A glutamate on a loop of the target sat within reach of two arginines from the starting nanobody, its negative charge answered by their positive ones. That target was the protein component of ribonuclease P from Chromatiaceae. Every structure and outcome here came from computer prediction, and none was confirmed by experiment.

The target sequence: MFAEPKRTGKSGFVVLYRYNELEQPRLGLAISKKCARRAVDRNRLKRIVRESFRIHRERLPGVDIVVLCSHGATSHPNRRLFQALEQAWASIRNTACAAS

The starting nanobody: EVQLQESGGGLVQAGGSLRLSCAASGSISSFYSMGWYRQAPGKQREVVAVIINTGRANYVDSVKGRFTISRDNAKNTVYLQMNSLKPEDTAVYYCNVRLMSEGLRREWGKGTLVTVSS

A model of the two together, with the target as the first chain:
């Protein structure tokens, strides 16, 4: 039973999300070989996403999130990747507040 | 800035009922959510019930059918009606709100102790 998820993200991340009925955000990762051929690159991207989520989760609504990467994601420096995720989290918050 | 005051805790025998109240300073319309969490000795704080600004209420499975969350917008107050209490419901119960204008920042009450004796 799937509603179409909402979409945000930039700089090589695609962030799909759907509001849930819990007061807890949940994170999934789908970092494929198509966007990050080497395992070390996939692990780097996964670590960045998990760390950003850990830092910001207290300011997220109840939302199920899947983070994917797209072509070129591995070419960005860590600072840019963290900034992109922070903007994605902010977009999720703002959309939740606007629906009120 | 936002202050939360819980009341209604106490000692009750298993099968009994209690009603918790949480009065909030400020306007309830500025909150994304209001809810109740609990923490038993030696355990992590866990969600019990949450009511979001659309009016939808959600509960942890262990309290469904026994607990009811509600709010009174005129009094800036959220309630937790706890029926059919069990010894495993013993915990400090905390009120929590999340502020829309502050990026969903949480504010916590000081907690109220609920003890359910067998």
């Amino acid at each position: 039973m799937f509603a179409e998820p909402k979409r945000t993200g930039k700089s090589g991340f695609v962030v799909l999300y759907r509001y849930n009925e819990l007061e807890q955000p949940r994170l999934g990762l789908a970092i494929s070989k198509k966007c990050a051929r080497r395992a070390v690159d996939r692990n780097r991207l996964k670590r960045i996403v998990r760390e950003s989520f850990r830092i910001h989760r207290e300011r997220l609504p109840g939302v199920d999130i899947v983070v994917l990467c797209s072509h070129g994601a591995t070419s960005h420096p860590n600072r840019r990747l963290f900034q992109a995720l922070e903007q994605a989290w902010a977009s999720i918050r703002n959309t939740a507040c606007a629906a009120s | 800035e936002v202050q939360l005051q819980e009341s209604g805790g106490g000692l009750v025998q298993a099968g009994g009922s209690l009603r918790l109240s949480c009065a909030a300073s400020g306007s309830i319309s500025s909150f994304y959510s209001m809810g109740w969490y609990r923490q038993a000795p030696g355990k992590q704080r866990e969600v019990v019930a949450v009511i979001i600004n659309t009016g939808r209420a959600n509960y942890v499975d262990s309290v469904k059918g026994r607990f009811t969350i509600s709010r009174d917008n005129a009094k800036n107050t959220v309630y937790l009606q706890m029926n059919s209490l069990k010894p495993e419901d013993t915990a400090v119960y905390y009120c929590n709100v999340r502020l829309m204008s502050e990026g969903l920042r949480r504010e916590w009450g000081k907690g109220t102790l609920v003890t359910v004796s067998s």

Numbering ran sequentially along each chain, with no antibody scheme. The glutamate was the target's E23, and the binder's CDR3 formed salt bridges to it through R98 and R106, the latter also pairing with target E58. Nearby, binder Y32 and L104 lay against target P61. This design was the first reference, the running best against which a variant was judged.

The first variant, G103D+L104N, was predicted to bind worse. In the reference, binder G103 only grazed target R59 and R93, while L104 rested on P61 and R93. Aspartate might have suited those arginines, but asparagine gave up a hydrophobic side chain. The variant could not be placed reliably, so its contacts were unknown.

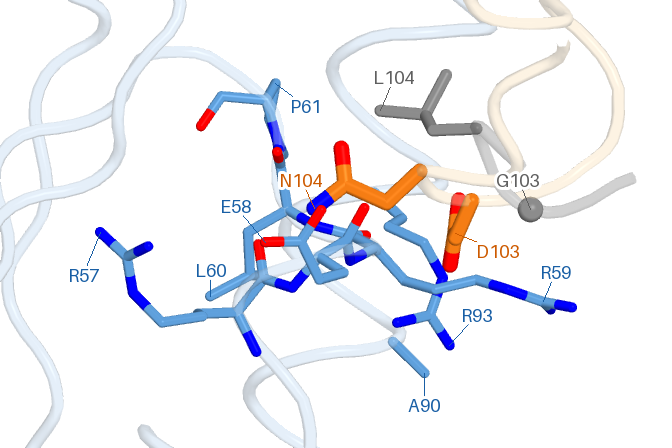
G103D+L104N laid onto the reference pose near target R59, P61 and R93, with old side chains gray, new ones orange and target residues blue. Here and below, any dashes link polar atoms that lie close in one sampled model; the description keeps to bonds found in a majority of the models.

R98Y+L104F also ranked lower. Binder R98 had paired with target E23 and hydrogen-bonded to the backbone of E58 and L60. Tyrosine could not form that salt bridge, and phenylalanine put a rigid ring where leucine had fitted. With no dependable pose, either could have been responsible.

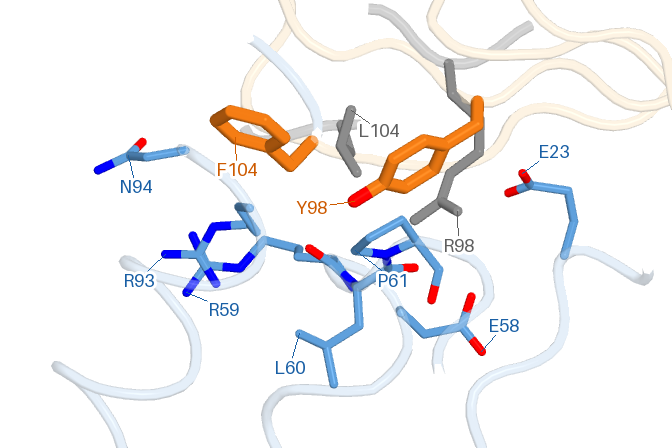
R98Y+L104F beside target E23, E58, L60, P61 and R93.

With G103R+R105I, predicted affinity decreased. The pair added an arginine near target R59 and R93 and removed the one that had leaned on R59 despite their shared charge. The new arrangement was uncertain, and the two effects could not be separated.

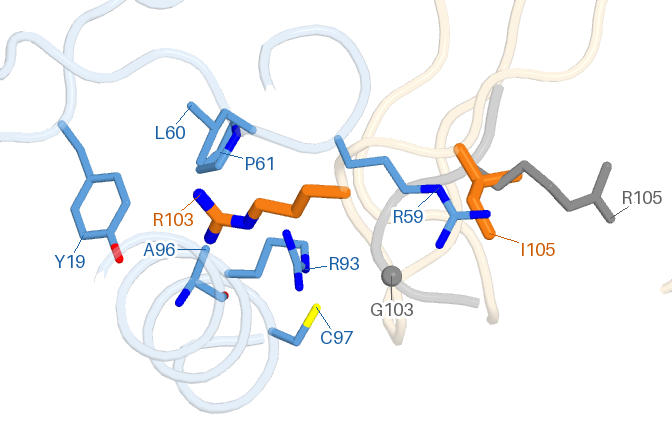
G103R+R105I laid onto the reference pose near target R59, P61 and R93.

I52M+L104V scored below the reference. Binder I52, in CDR2, had made no lasting contact, while valine shortened the side chain that reached target P61 and R93. Lost packing was a plausible cause, though no trustworthy pose emerged to show it.

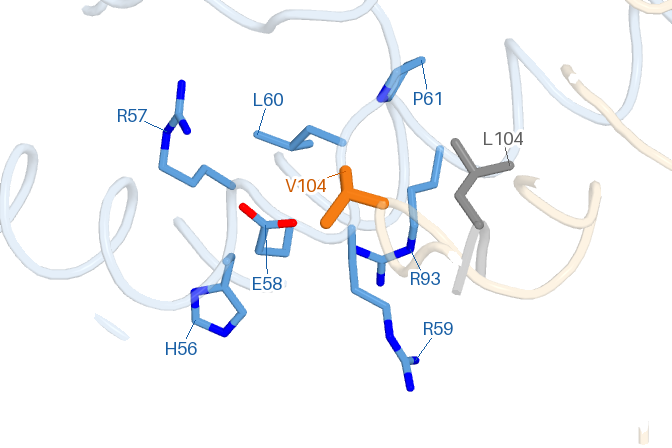
L104V laid onto the reference pose near target R59, P61 and R93.

For S33R+N58D, predicted affinity was far lower. Binder S33, in CDR1, had no consistent partner, and N58, in CDR2, only brushed target E21. Aspartate may have been repelled by that glutamate, or arginine may have crowded the nanobody's own surface. The old contacts were too faint to explain the drop, and the new ones were unresolved.

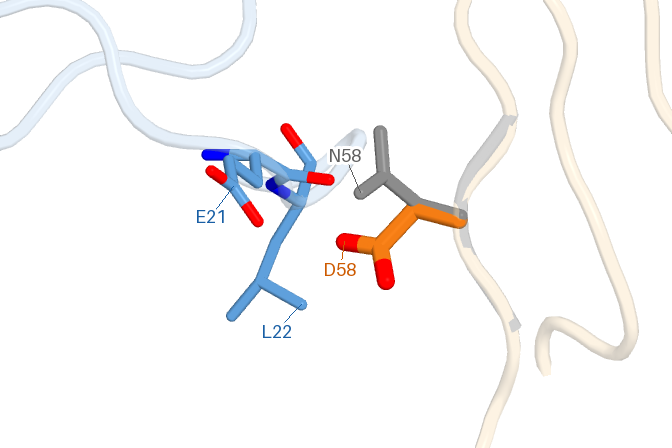
N58D laid onto the reference pose beside target E21 and L22.

Y32N+R98W was predicted to bind far worse. Binder Y32 had covered target P61 and A96, a nonpolar surface well suited to a ring. Asparagine removed that ring, while tryptophan replaced the charged R98 with a bulky group. Both changes struck established contacts, and no convincing pose remained.

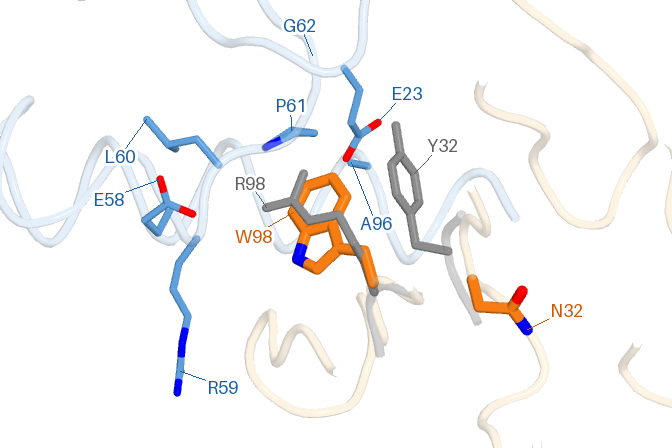
Y32N+R98W laid onto the reference pose near target E23, L60, P61 and A96.

Y32F+M100N ranked lower. Phenylalanine kept the ring that had faced target P61 and A96 and dropped only the hydroxyl. Asparagine was shorter and more polar than binder M100, which had touched target C97. Lost reach may have mattered, but the placement was too doubtful to tell.

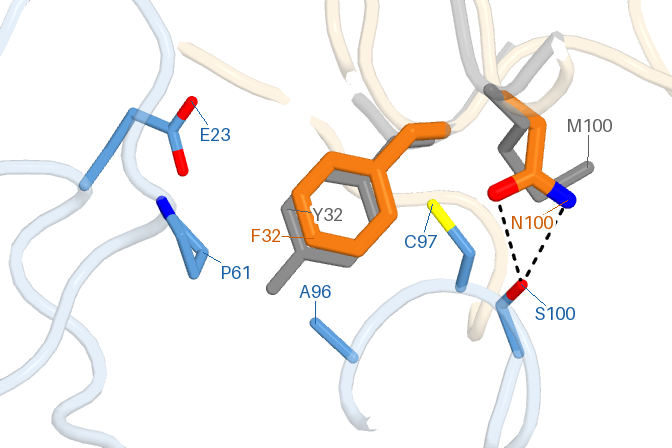
Y32F+M100N beside target P61, A96 and C97.

Predicted affinity fell with N53S+R105P. Binder N53, in CDR2, had rested against target S100, and R105 against R59. Serine shortened the first side chain, while proline removed the second arginine-like reach altogether and constrained the CDR3 backbone. The variant's own contacts could not be established.

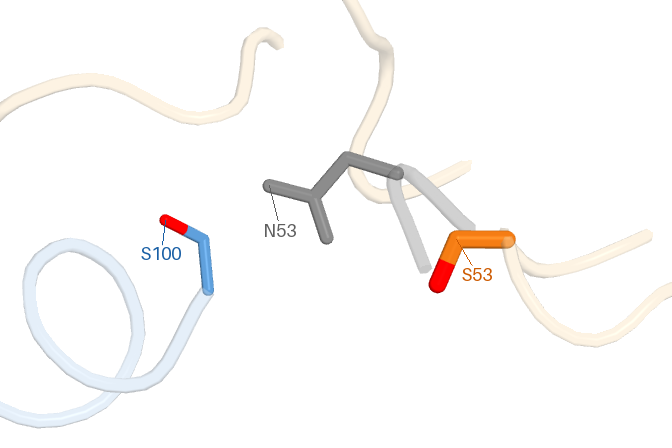
N53S beside target S100.

G103D+L104D scored below the reference and found no settled pose. Two acids near target R59 and R93 looked complementary, but one replaced the leucine lying on P61. As with G103D+L104N, opposite charge apparently could not make up for losing a hydrophobic side chain.

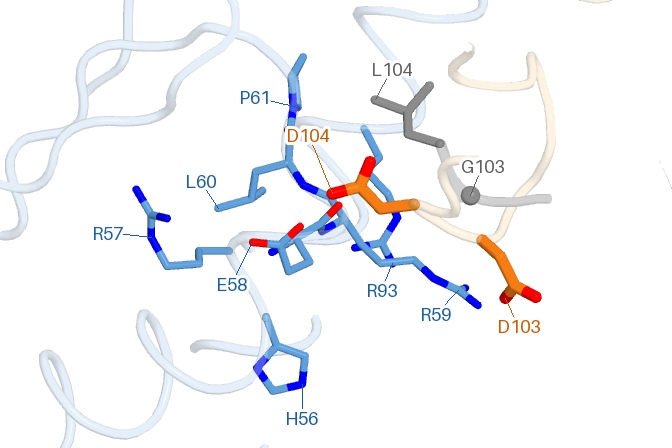
G103D+L104D laid onto the reference pose near target R59, P61 and R93.

N53E+R106K was predicted to bind worse. Binder R106 had bridged to both target E23 and E58. Lysine kept the charge but lacked arginine's broad, branched tip, and glutamate added an acid near target S100. Without a reliable pose, neither could be singled out.

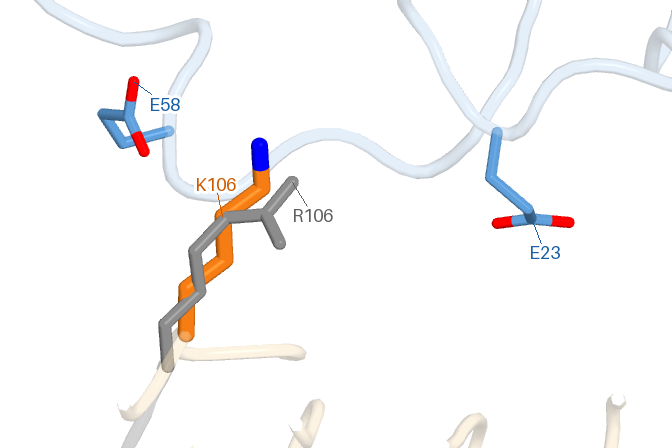
R106K beside target E23 and E58.

For N58S+R105P, predicted affinity was lower. Serine trimmed a binder residue that hardly reached target E21, and proline again replaced the arginine lying on R59. Both R105P variants had lost ground, which cast suspicion on the proline, although neither isolated it or gave clear contacts.

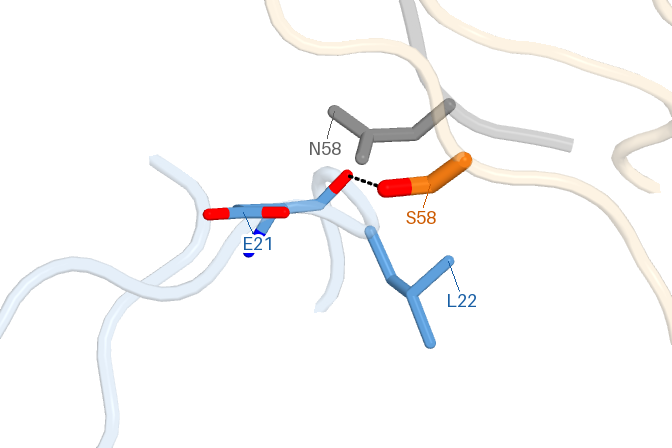
N58S beside target E21 and L22.

G103P+L104F ranked below the reference. Proline stiffened a flexible point of CDR3 near target R59 and R93, and phenylalanine enlarged the residue on P61. The loop may have lost its fit, but the structure was too uncertain to confirm that.

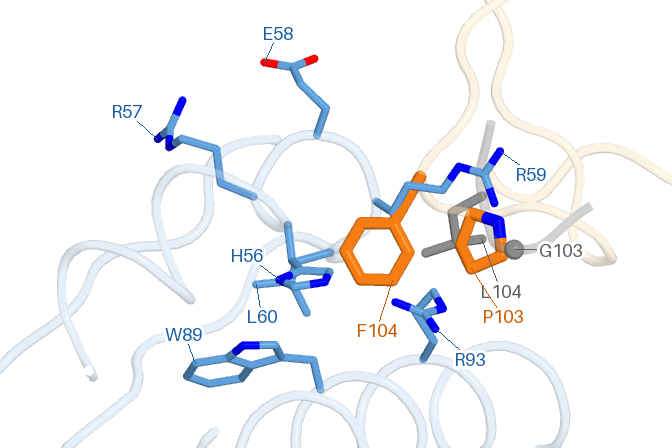
G103P+L104F laid onto the reference pose near target R59, L60 and R93.

I52K+M100R was predicted to bind better. Where isoleucine had found no steady partner, binder K52 formed a salt bridge with target E23, and R100 kept methionine's contact with C97. Elsewhere, binder N58 gained a hydrogen bond to target E21 and R106 one to the backbone of E23, while N53 left target S100. The new salt bridge was an attractive explanation, though the substitutions were not tested apart. Both were carried into the new reference.

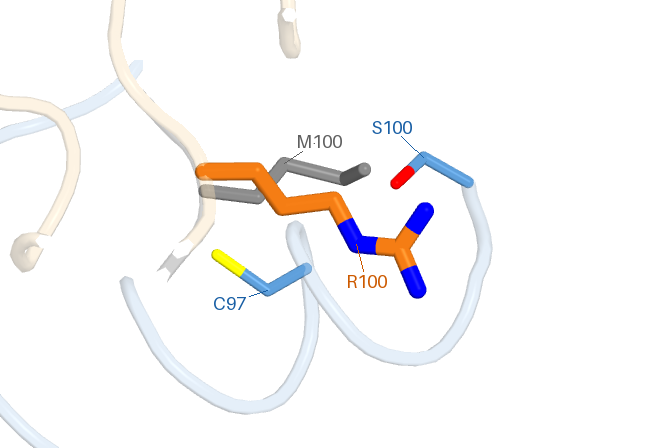
M100R beside target C97 and S100.

G103R, on its own, increased predicted affinity. Glycine had scarcely reached the target, whereas arginine lay along target R93, close to the like charges of both R93 and R59. Binder R105 meanwhile lost its close charge encounter with R59. Arginines can stack through their flat tips and aliphatic stems, so the added contact perhaps outweighed the repulsion. This suggested that the earlier G103R+R105I had suffered from the isoleucine, or from lacking I52K+M100R. G103R joined the reference.

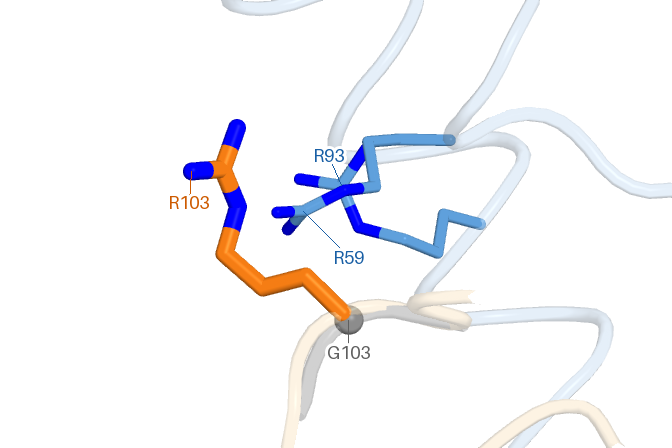
G103R beside target R59 and R93.

N58R+L104F scored far below this reference. By now binder N58 lay against target E21 and hydrogen-bonded to its backbone, and L104 touched C97 as well as P61 and R93. Both residues were replaced by larger ones, and the variant could not be positioned with any certainty.

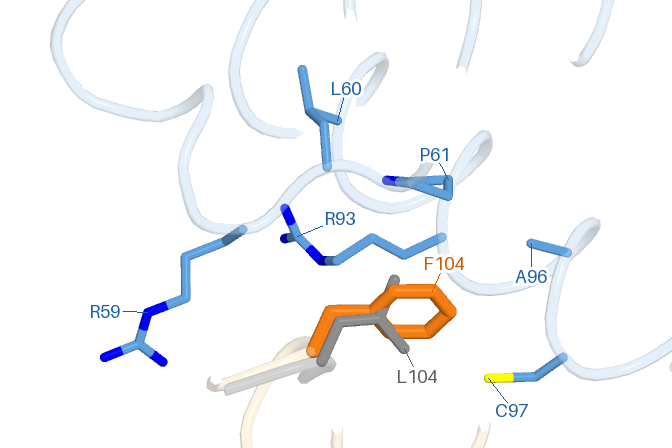
L104F, from N58R+L104F, beside target P61, R93, A96 and C97.

With N58T+L104F, predicted affinity was again far lower and the pose unresolved. Threonine, unlike arginine, was small, yet the result was similar. Every variant containing L104F had ranked lower, hinting that a ring fitted poorly against target P61 and R93, although losing the binder's N58 hydrogen bond could also have explained these two large drops.

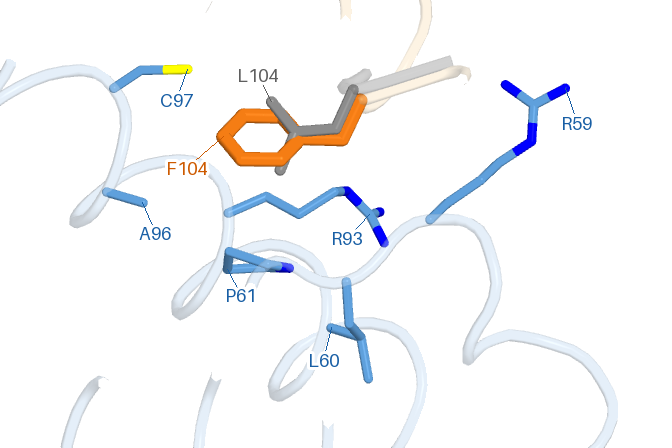
L104F, from N58T+L104F, beside target P61, R93, A96 and C97.

R98Q+L104M ranked higher. Binder Q98 kept the hydrogen bond to the backbone of target L60 but gave up the one to E58 and the salt bridge with E23. M104 retained leucine's partners and also reached target A96. Binder R106 settled against E58 and bonded to its backbone, while R100 left C97 and R105 again approached the charge of R59. Flexible methionine may have followed this surface better than a ring or a shorter side chain, and K52 may have made the R98 salt bridge dispensable. Neither substitution was isolated, and both were kept.

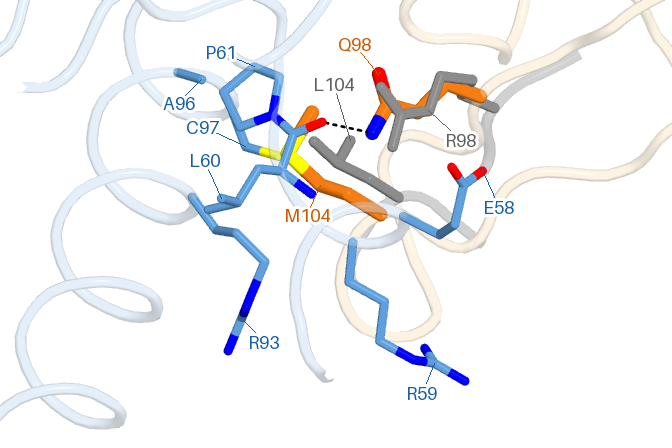
R98Q+L104M beside target E58, L60, P61, R93, A96 and C97.

That made I52K+R98Q+M100R+G103R+L104M the best design overall. It was predicted to bind far better than the start, with a moderately confident interface.

The final sequence: EVQLQESGGGLVQAGGSLRLSCAASGSISSFYSMGWYRQAPGKQREVVAVIKNTGRANYVDSVKGRFTISRDNAKNTVYLQMNSLKPEDTAVYYCNVQLRSERMRREWGKGTLVTVSS

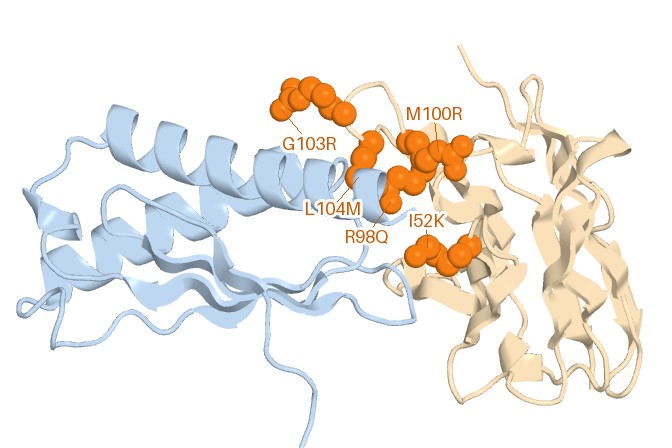
The final complex, with the target pale blue, the binder pale orange and side chains that differ from the start as orange spheres.

So what did this target want? At its acidic residues, the predictions favored long, positive side chains: binder K52 paired with target E23, and R106 paired with E58 while bonding to the backbone of E23, E58 and L60. Position 98 supplied a hydrogen bond to target L60, for which glutamine sufficed. Binder V47, V50 and N58 lined the target loop from E21 to Q24.

Over target P61, A96 and C97, the predictions favored nonpolar cover, from the ring of binder Y32 and a flexible methionine at 104. Beside target R93 they favored arginine over glycine at 103 despite the like charge, the only gain traced to a single substitution.

They disfavored variants with short, polar or aromatic residues at binder 104, rings at 98, acids or proline at 103, or replacements for Y32, N58, R105 or R106. Those warnings all came from paired substitutions with uncertain poses, so they marked choices to treat cautiously without proving any one of them harmful.